# A nanobody against a mycobacterial antibiotic biosynthesis monooxygenase

The target was an antibiotic biosynthesis monooxygenase from Mycobacterium.

Target sequence: MPVTVILELKLKPESVPAAREVMGRALQVTRAFDGNLRTDVLVDEDDEAHWIIYELWDTVEHDEAYRAFRAGEGKLTELPPLLAAPPVKTRYITSDI

Starting nanobody, numbered sequentially along the chain: QVQLQESGGGLVQAGGSLRLSCAASGNIISKNGPGWYRQAPGKEREFVAGIKSSGRTVYADSVKGRFTISRDNAKNTVYLQMNSLKPEDTAVYYCAVLRISSGRPPSVRVYWGQGTQVTVSS

This is the structural model for those sequences.
Amino acid sequence: MPVTVILELKLKPESVPAAREVMGRALQVTRAFDGNLRTDVLVDEDDEAHWIIYELWDTVEHDEAYRAFRAGEGKLTELPPLLAAPPVKTRYITSDI
Amino acid sequence: QVQLQESGGGLVQAGGSLRLSCAASGNIISKNGPGWYRQAPGKEREFVAGIKSSGRTVYADSVKGRFTISRDNAKNTVYLQMNSLKPEDTAVYYCAVLRISSGRPPSVRVYWGQGTQVTVSS
């Protein structure tokens, strides 16, 4: 069953250009990862340093494998210095409402 | 243990074509989103192309329209067709595959080939 992941990023304002470079490279790998159905970067229209990474995964297992990759061999070491706060990840299922 | 062997690199003039192959041990090419990466001297390794278990492909912007990734699941092999080559495509090209084990949390290991040199002369 597909799941949606919302990853909220709060960047240091001076780091927005660097974050675009880092995330642009990183998300190419994300979009090629098995089970990734869609990945979008949403930028808060009132705050260019506030981003939502919208991710649609085919199954929870695909999301969990991707997170394990990013916790290990795929770790994004360039991203933490660019953040003003820790990322917030929330996972959702799609309702039949 | 996964073993990967790339082939097909070489020297080619700008505008030319090459086809890279990556043969993998085991039945892993069909399941784990194999991909091609490249590394030029003095630069970081960068993503080039990937193909998912579904067959859907993803390309770096710098190669879209020129490169095509494909696979042959029966031969456990992934290919990269490179057309309209430019000097800036000069790099060592690596194939990569993932092995994902079950568990909570799952274990993910990345396997890399040894690389094959592509040199594009003007």

All structures and changes in binding described here were computed, not measured.

## CDR3 and the target's acidic helix

G33A+S102F+P105T yielded a binder predicted to grip the target more firmly than the starting design. In the binder's CDR3, Ser102 had made no lasting contact, whereas Phe102 lay against the target's Glu61 and His62, plausibly because a larger nonpolar side chain could reach their carbon atoms. Ala33 in CDR1 only grazed the target, and position 105 stayed clear of it. Contacts also shifted elsewhere, so no single edit could claim the gain. This design became the current lead.

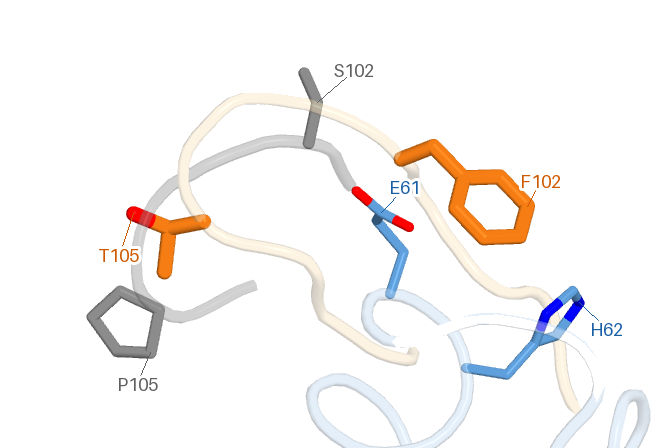
S102F and P105T near the target's Glu61 and His62, with old side chains in gray, new ones in orange and target residues in blue. Dashes in these pictures mark polar contacts in a single prediction; some don't hold up in repeat predictions, and the text doesn't count them.

The P106F+S107R variant probably bound much less strongly than the current lead. The binder's Pro106 had rested on the target's Glu61, Glu64 and Ala65, while Ser107 had only skimmed Ala65 and Ala68. With the two larger residues, no reliable binding geometry emerged. Losing proline's backbone constraint may have altered the shape of CDR3.

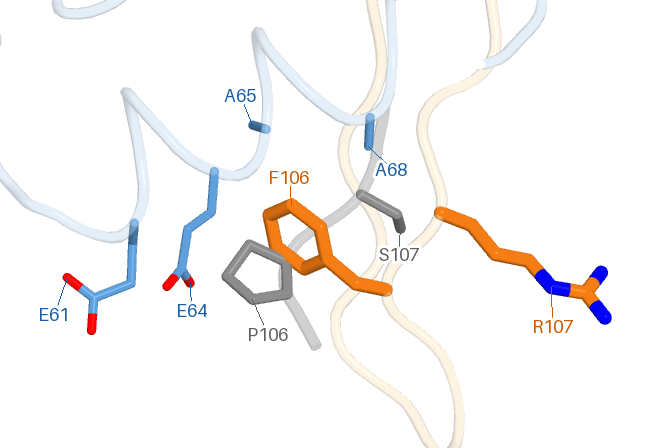
P106F and S107R with the target's Glu61, Glu64, Ala65 and Ala68.

## The phenylalanine patch and its surroundings

R56E+L98F outperformed the current lead in predicted binding. In CDR3, Leu98 had touched the target's Phe33 and Phe69; Phe98 kept both and also reached Val29. An aromatic ring plausibly filled this hydrophobic patch better, although a few contacts elsewhere lapsed. Position 56 in CDR2 had no stable contact before or after, but an effect of its charge reversal could not be excluded. Both edits were carried forward into the new lead.

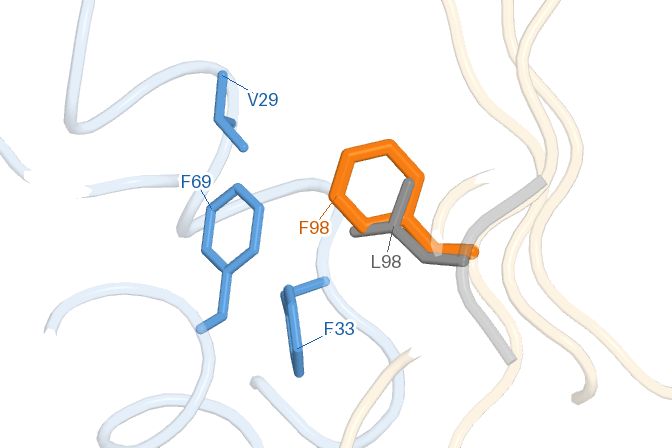
L98F beside the target's Val29, Phe33 and Phe69.

When A33I+V58I+P106V was introduced, modelled binding weakened. The binder's Ile33 gained packing against the target's Asp34, but Ile58 in CDR2 lost Arg31 and Val106 lost Glu61. The binder's Phe102 also slipped off His62, suggesting that CDR3 sat less well along the helix.

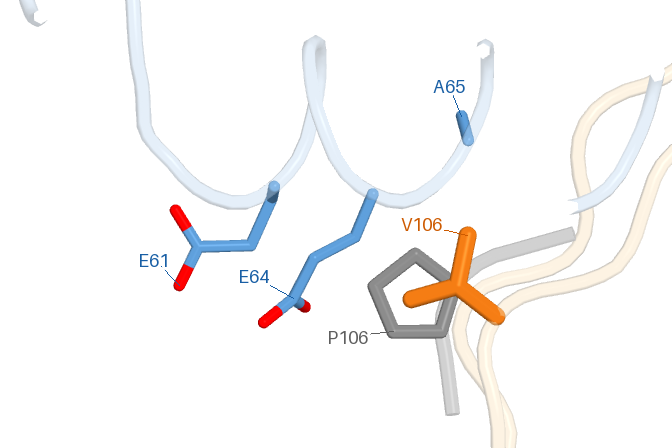
P106V with the target's Glu61, Glu64 and Ala65.

F98M+P106E was likely detrimental to binding relative to the current lead. The binder's Met98 still met the target's Phe33 and Phe69 but no longer Val29. Glu106 preserved the proline's packing while bringing a negative charge close to the target's Glu61 and Glu64. Repulsion, poorer filling of the hydrophobic patch, or both could have accounted for the loss.

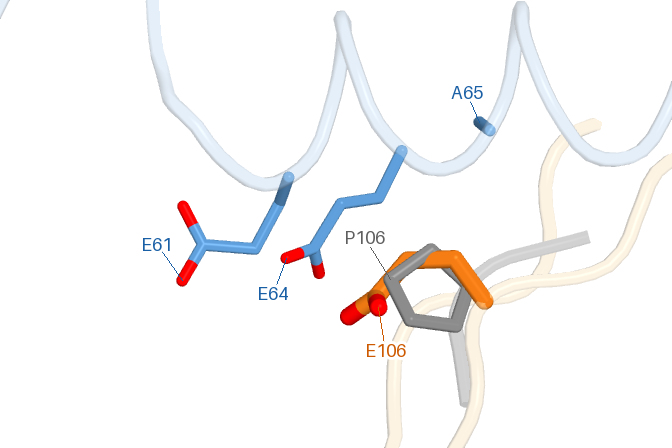
P106E beside the target's Glu61, Glu64 and Ala65.

F102V+V110F gave a binder expected to hold the target far less firmly than the current lead. The binder's Val102, apparently too short, lost the target's Glu61 and His62. Phe110 touched Phe69 and Glu73 just as Val110 had, but the binder's Phe98 lost Phe69 and Pro106 lost Glu61 and Ala65. The added bulk may have displaced the rest of CDR3.

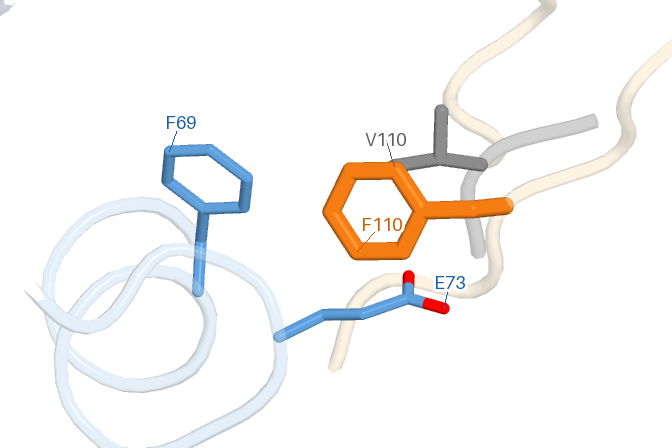
V110F against the target's Phe69 and Glu73.

## The Asp34 loop and the CDR3 contacts

The S53E+S107Y variant probably bound far more weakly than the current lead. In CDR2, Ser53 had hydrogen-bonded to the target's Asp34 through both backbone and side chain. Glu53 kept only the backbone bond and set one carboxylate near another, a likely penalty. The binder's Tyr107, despite its size, merely brushed the target's Ala65 and Ala68.

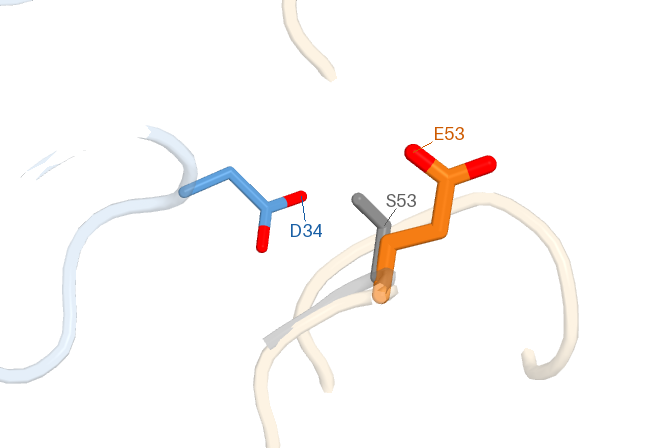
S53E next to the target's Asp34.

A33P+K52R+V108Y fell far short of the current lead in the predictions, and no dependable complex was obtained. In CDR2, Lys52 had donated hydrogen bonds to the backbone of the target's Arg31 and Asn36, while Val108 in CDR3 had nestled against Phe33 and Phe69. Arginine's broader tip or tyrosine's ring may not have fitted those sites, and Pro33 could have distorted CDR1.

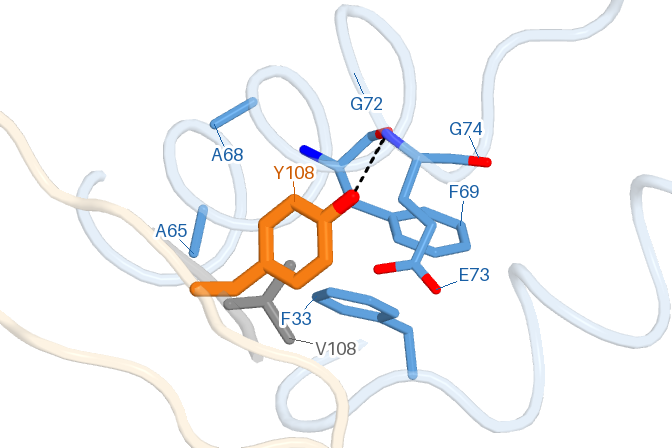
V108Y amid the target's Phe33, Ala65, Ala68, Phe69 and Glu73.

With P106L+S107K in the binder, computed binding dropped sharply. Leu106 stayed on the target's Glu64 and Ala65 but lost Glu61, and Lys107 found no lasting partner despite the acidic helix nearby. These modest contact changes did not explain so large a drop; the loss of proline's rigidity may have contributed.

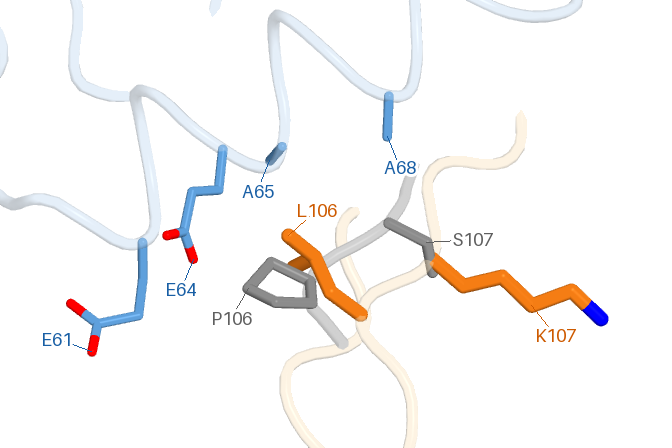
P106L and S107K with the target's Glu61, Glu64, Ala65 and Ala68.

S53Y+F102R+V110R was likely very harmful to binding, and the model could not place the binder with confidence. The edits removed the serine hydroxyl that had bonded to the target's Asp34 and put arginines where nonpolar residues had covered Glu61, His62, Phe69 and Glu73. Positive charges aimed at acidic regions did not rescue this combination.

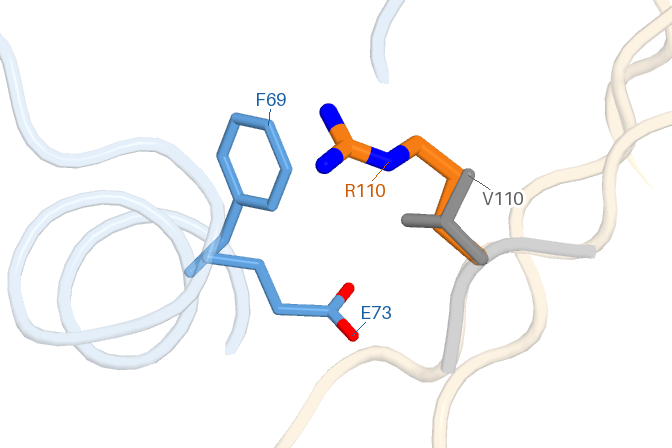
V110R with the target's Phe69 and Glu73.

## Packing along the two helices

F98L+V110W produced a binder predicted to grip far less firmly than the current lead. The binder's Leu98 retained only the target's Phe33, giving up Val29 and Phe69. Trp110 reached no partners beyond those of valine, and the binder's Val108 shifted from Phe69 to Ala65. As with Phe110, a large ring here coincided with neighbors losing Phe69, which suggested crowding.

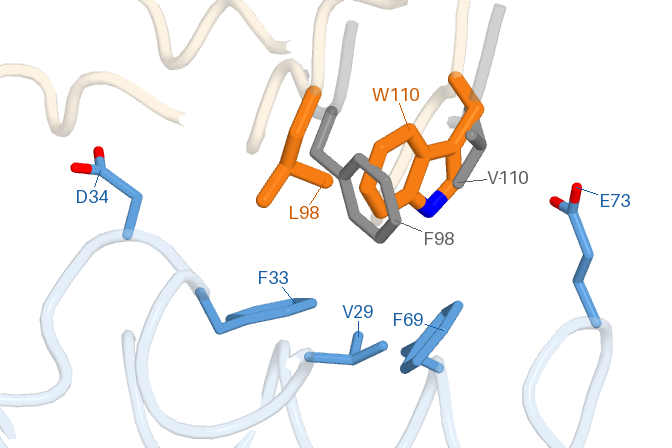
F98L and V110W with the target's Val29, Phe33, Asp34, Phe69 and Glu73.

The S53A+V58I+S107Y variant probably bound much more weakly than the current lead. The binder's Ala53 lacked the hydroxyl for a side-chain bond to the target's Asp34, while Ile58 and Tyr107 largely reproduced the old contacts. Since alanine brought no charge, the lost hydrogen bond offered an explanation shared with Glu53. Both designs also carried Tyr107, however, so its part remained unresolved.

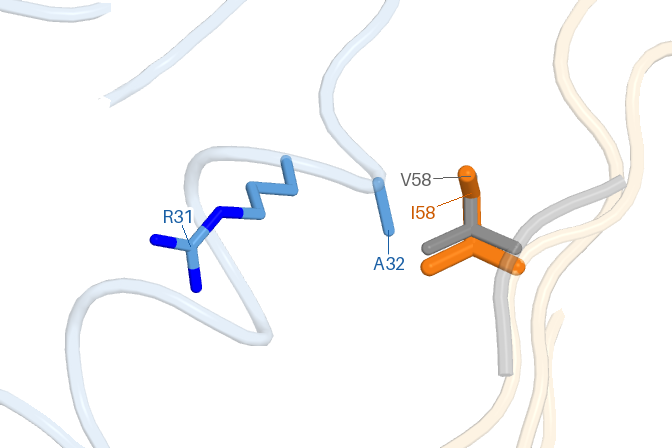
V58I beside the target's Arg31 and Ala32.

V58W+S107Q underperformed the current lead in modelled binding. The binder's Trp58 kept valine's packing on the target's Arg31 and Ala32 and added a hydrogen bond to Gln28, while Gln107 lost serine's faint touch on Ala65 and Ala68. The contacts did not account for the decline, and the extra bond was no guarantee of a gain.

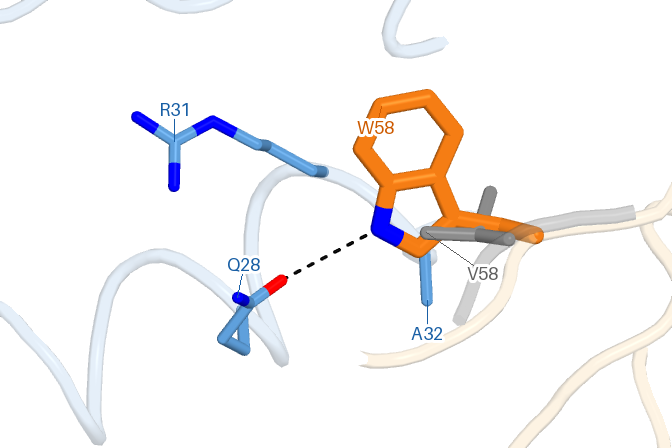
V58W with the target's Gln28, Arg31 and Ala32.

Introducing P106V+V108N greatly weakened predicted binding and left no credible pose. Asn108 put a polar amide where the binder's valine had met the target's Phe33 and Phe69, rings that could not readily satisfy its hydrogen-bonding needs. Val106 had been compatible with a defined complex earlier, which cast suspicion on Asn108 without isolating it.

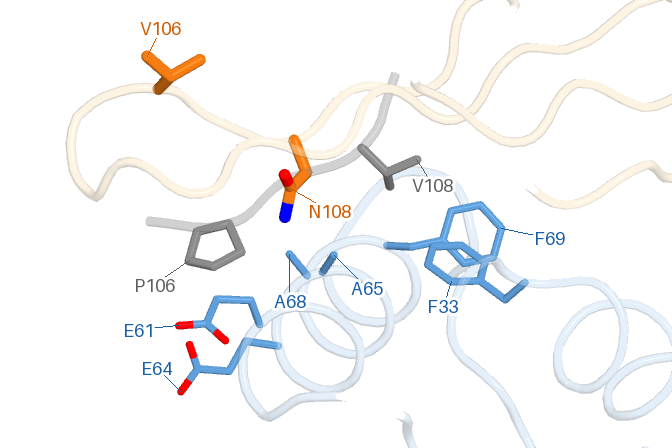
V108N and P106V with the target's Phe33, Glu61, Glu64, Ala65, Ala68 and Phe69.

## CDR3 side chains and the CDR2 backbone contacts

I100L+F102L was likely beneficial for binding relative to the current lead. In CDR3, Leu100 kept isoleucine's contacts with the target's Phe33, Asp34 and Ala65, and Leu102 kept phenylalanine's with Glu61 and His62. Unchanged partners left the gain unexplained, though a subtly better fit was possible. Position 102 apparently needed nonpolar reach more than an aromatic ring. This design became the current lead.

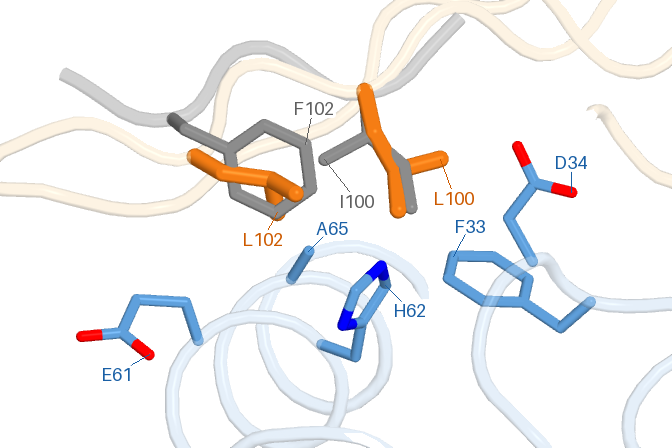
I100L and F102L with the target's Phe33, Asp34, Glu61, His62 and Ala65.

A33Y+V110R yielded a binder expected to hold the target much less firmly than the current lead. The binder's Tyr33 leaned on the target's Asp34, and Arg110 formed a salt bridge with Glu73 while still touching Phe69. Elsewhere, the binder's Trp112 lost its hydrogen bond to Glu73, Leu100 lost Phe33, and Glu44 lost Arg25. The new contacts seemed to come at the expense of the wider fit.

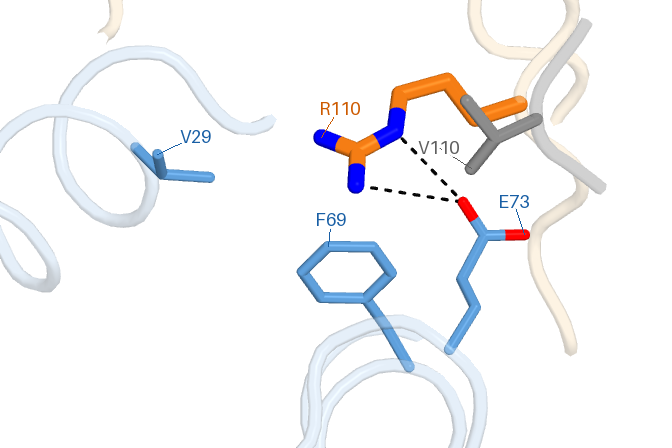
V110R with the target's Val29, Phe69 and Glu73.

The K52T+V108L variant probably bound far less strongly than the current lead, with no trustworthy pose. Threonine at binder position 52 was presumably too short to reach the backbone of the target's Arg31 and Asn36. Leu108 remained hydrophobic but may have been too large for valine's place against Phe33 and Phe69.

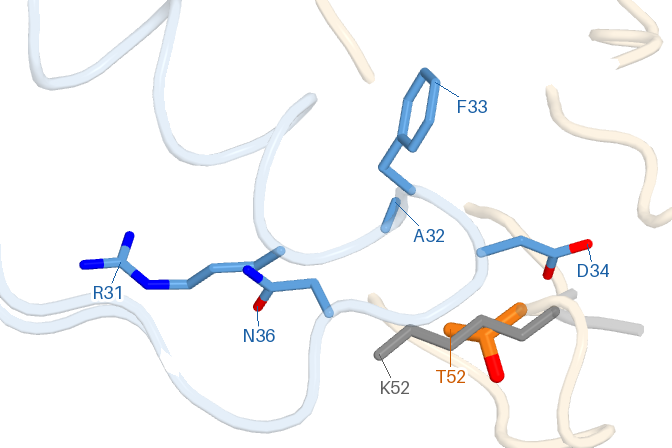
K52T, laid onto the earlier design's pose, with the target's Arg31, Ala32, Phe33, Asp34 and Asn36.

K52R+P106M trailed the current lead by a wide margin in predicted binding, again without a well-defined complex. Arg52 preserved the binder's positive charge, but perhaps not the geometry with which lysine had bonded to the target's backbone. Met106 replaced a rigid ring with a flexible chain beside the target's Glu61, Glu64 and Ala65. Either edit could have been responsible.

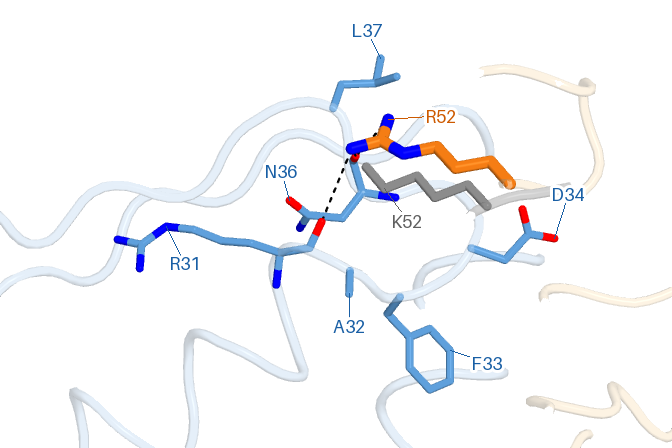
K52R with the target's Arg31, Ala32, Phe33, Asp34, Asn36 and Leu37.

When S53N+F98L+L102T was introduced, computed binding fell steeply and the binder's placement became uncertain. The edits changed the hydrogen-bond donor facing the target's Asp34, removed the ring lying on Phe33 and Phe69, and shortened the side chain covering Glu61 and His62. The losses may have compounded, and the lead was unchanged.

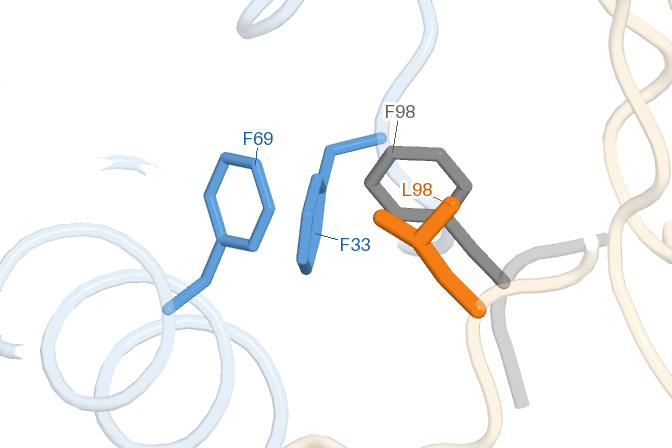
F98L with the target's Phe33 and Phe69.

## The complete interface

The best design overall came from I100L+F102L and differed from the start by G33A+R56E+L98F+I100L+S102L+P105T. It was predicted to bind far better than the starting nanobody, with a confidently modelled interface.

Final sequence: QVQLQESGGGLVQAGGSLRLSCAASGNIISKNAPGWYRQAPGKEREFVAGIKSSGETVYADSVKGRFTISRDNAKNTVYLQMNSLKPEDTAVYYCAVFRLSLGRTPSVRVYWGQGTQVTVSS

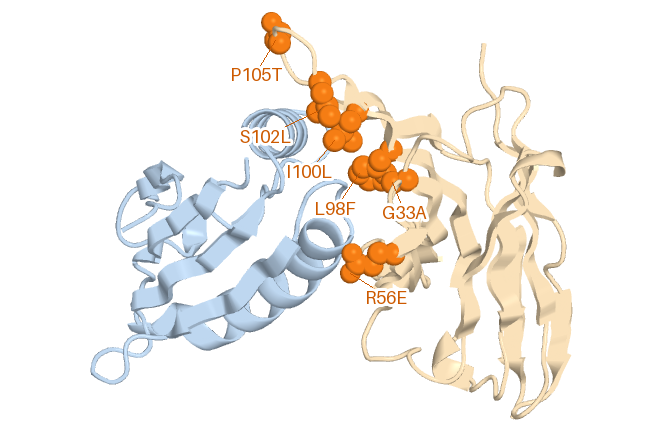
The final complex, with the target in pale blue, the binder in pale orange and side chains that differ from the start as orange spheres.

Because edits always came in groups, the preferences at individual positions remained inferences. The predictions favored close nonpolar packing by CDR3. Around the target's Phe33 and Phe69, this meant an aromatic Phe98, a leucine at 100 and compact valines at 108 and 110. Along the acidic helix, it meant Leu102, long enough to reach Glu61 and His62, and the rigid Pro106 followed by a small Ser107.

The favored polar contacts were specific: the binder's Lys52 to the backbone of the target's Arg31 and Asn36, Ser53 to Asp34, and the framework's Trp112 to Glu73. The binder's Phe47 and Val58 added packing around the target's Ala32.

The predictions disfavored designs that put acidic residues at binder positions 53 or 106, replaced Lys52 or Pro106, shortened Leu102, or added bulk at 33, 58, 107, 108 or 110. Even a new salt bridge or hydrogen bond did not offset the accompanying changes, and the modelled gains came with nonpolar side chains that fitted the existing interface.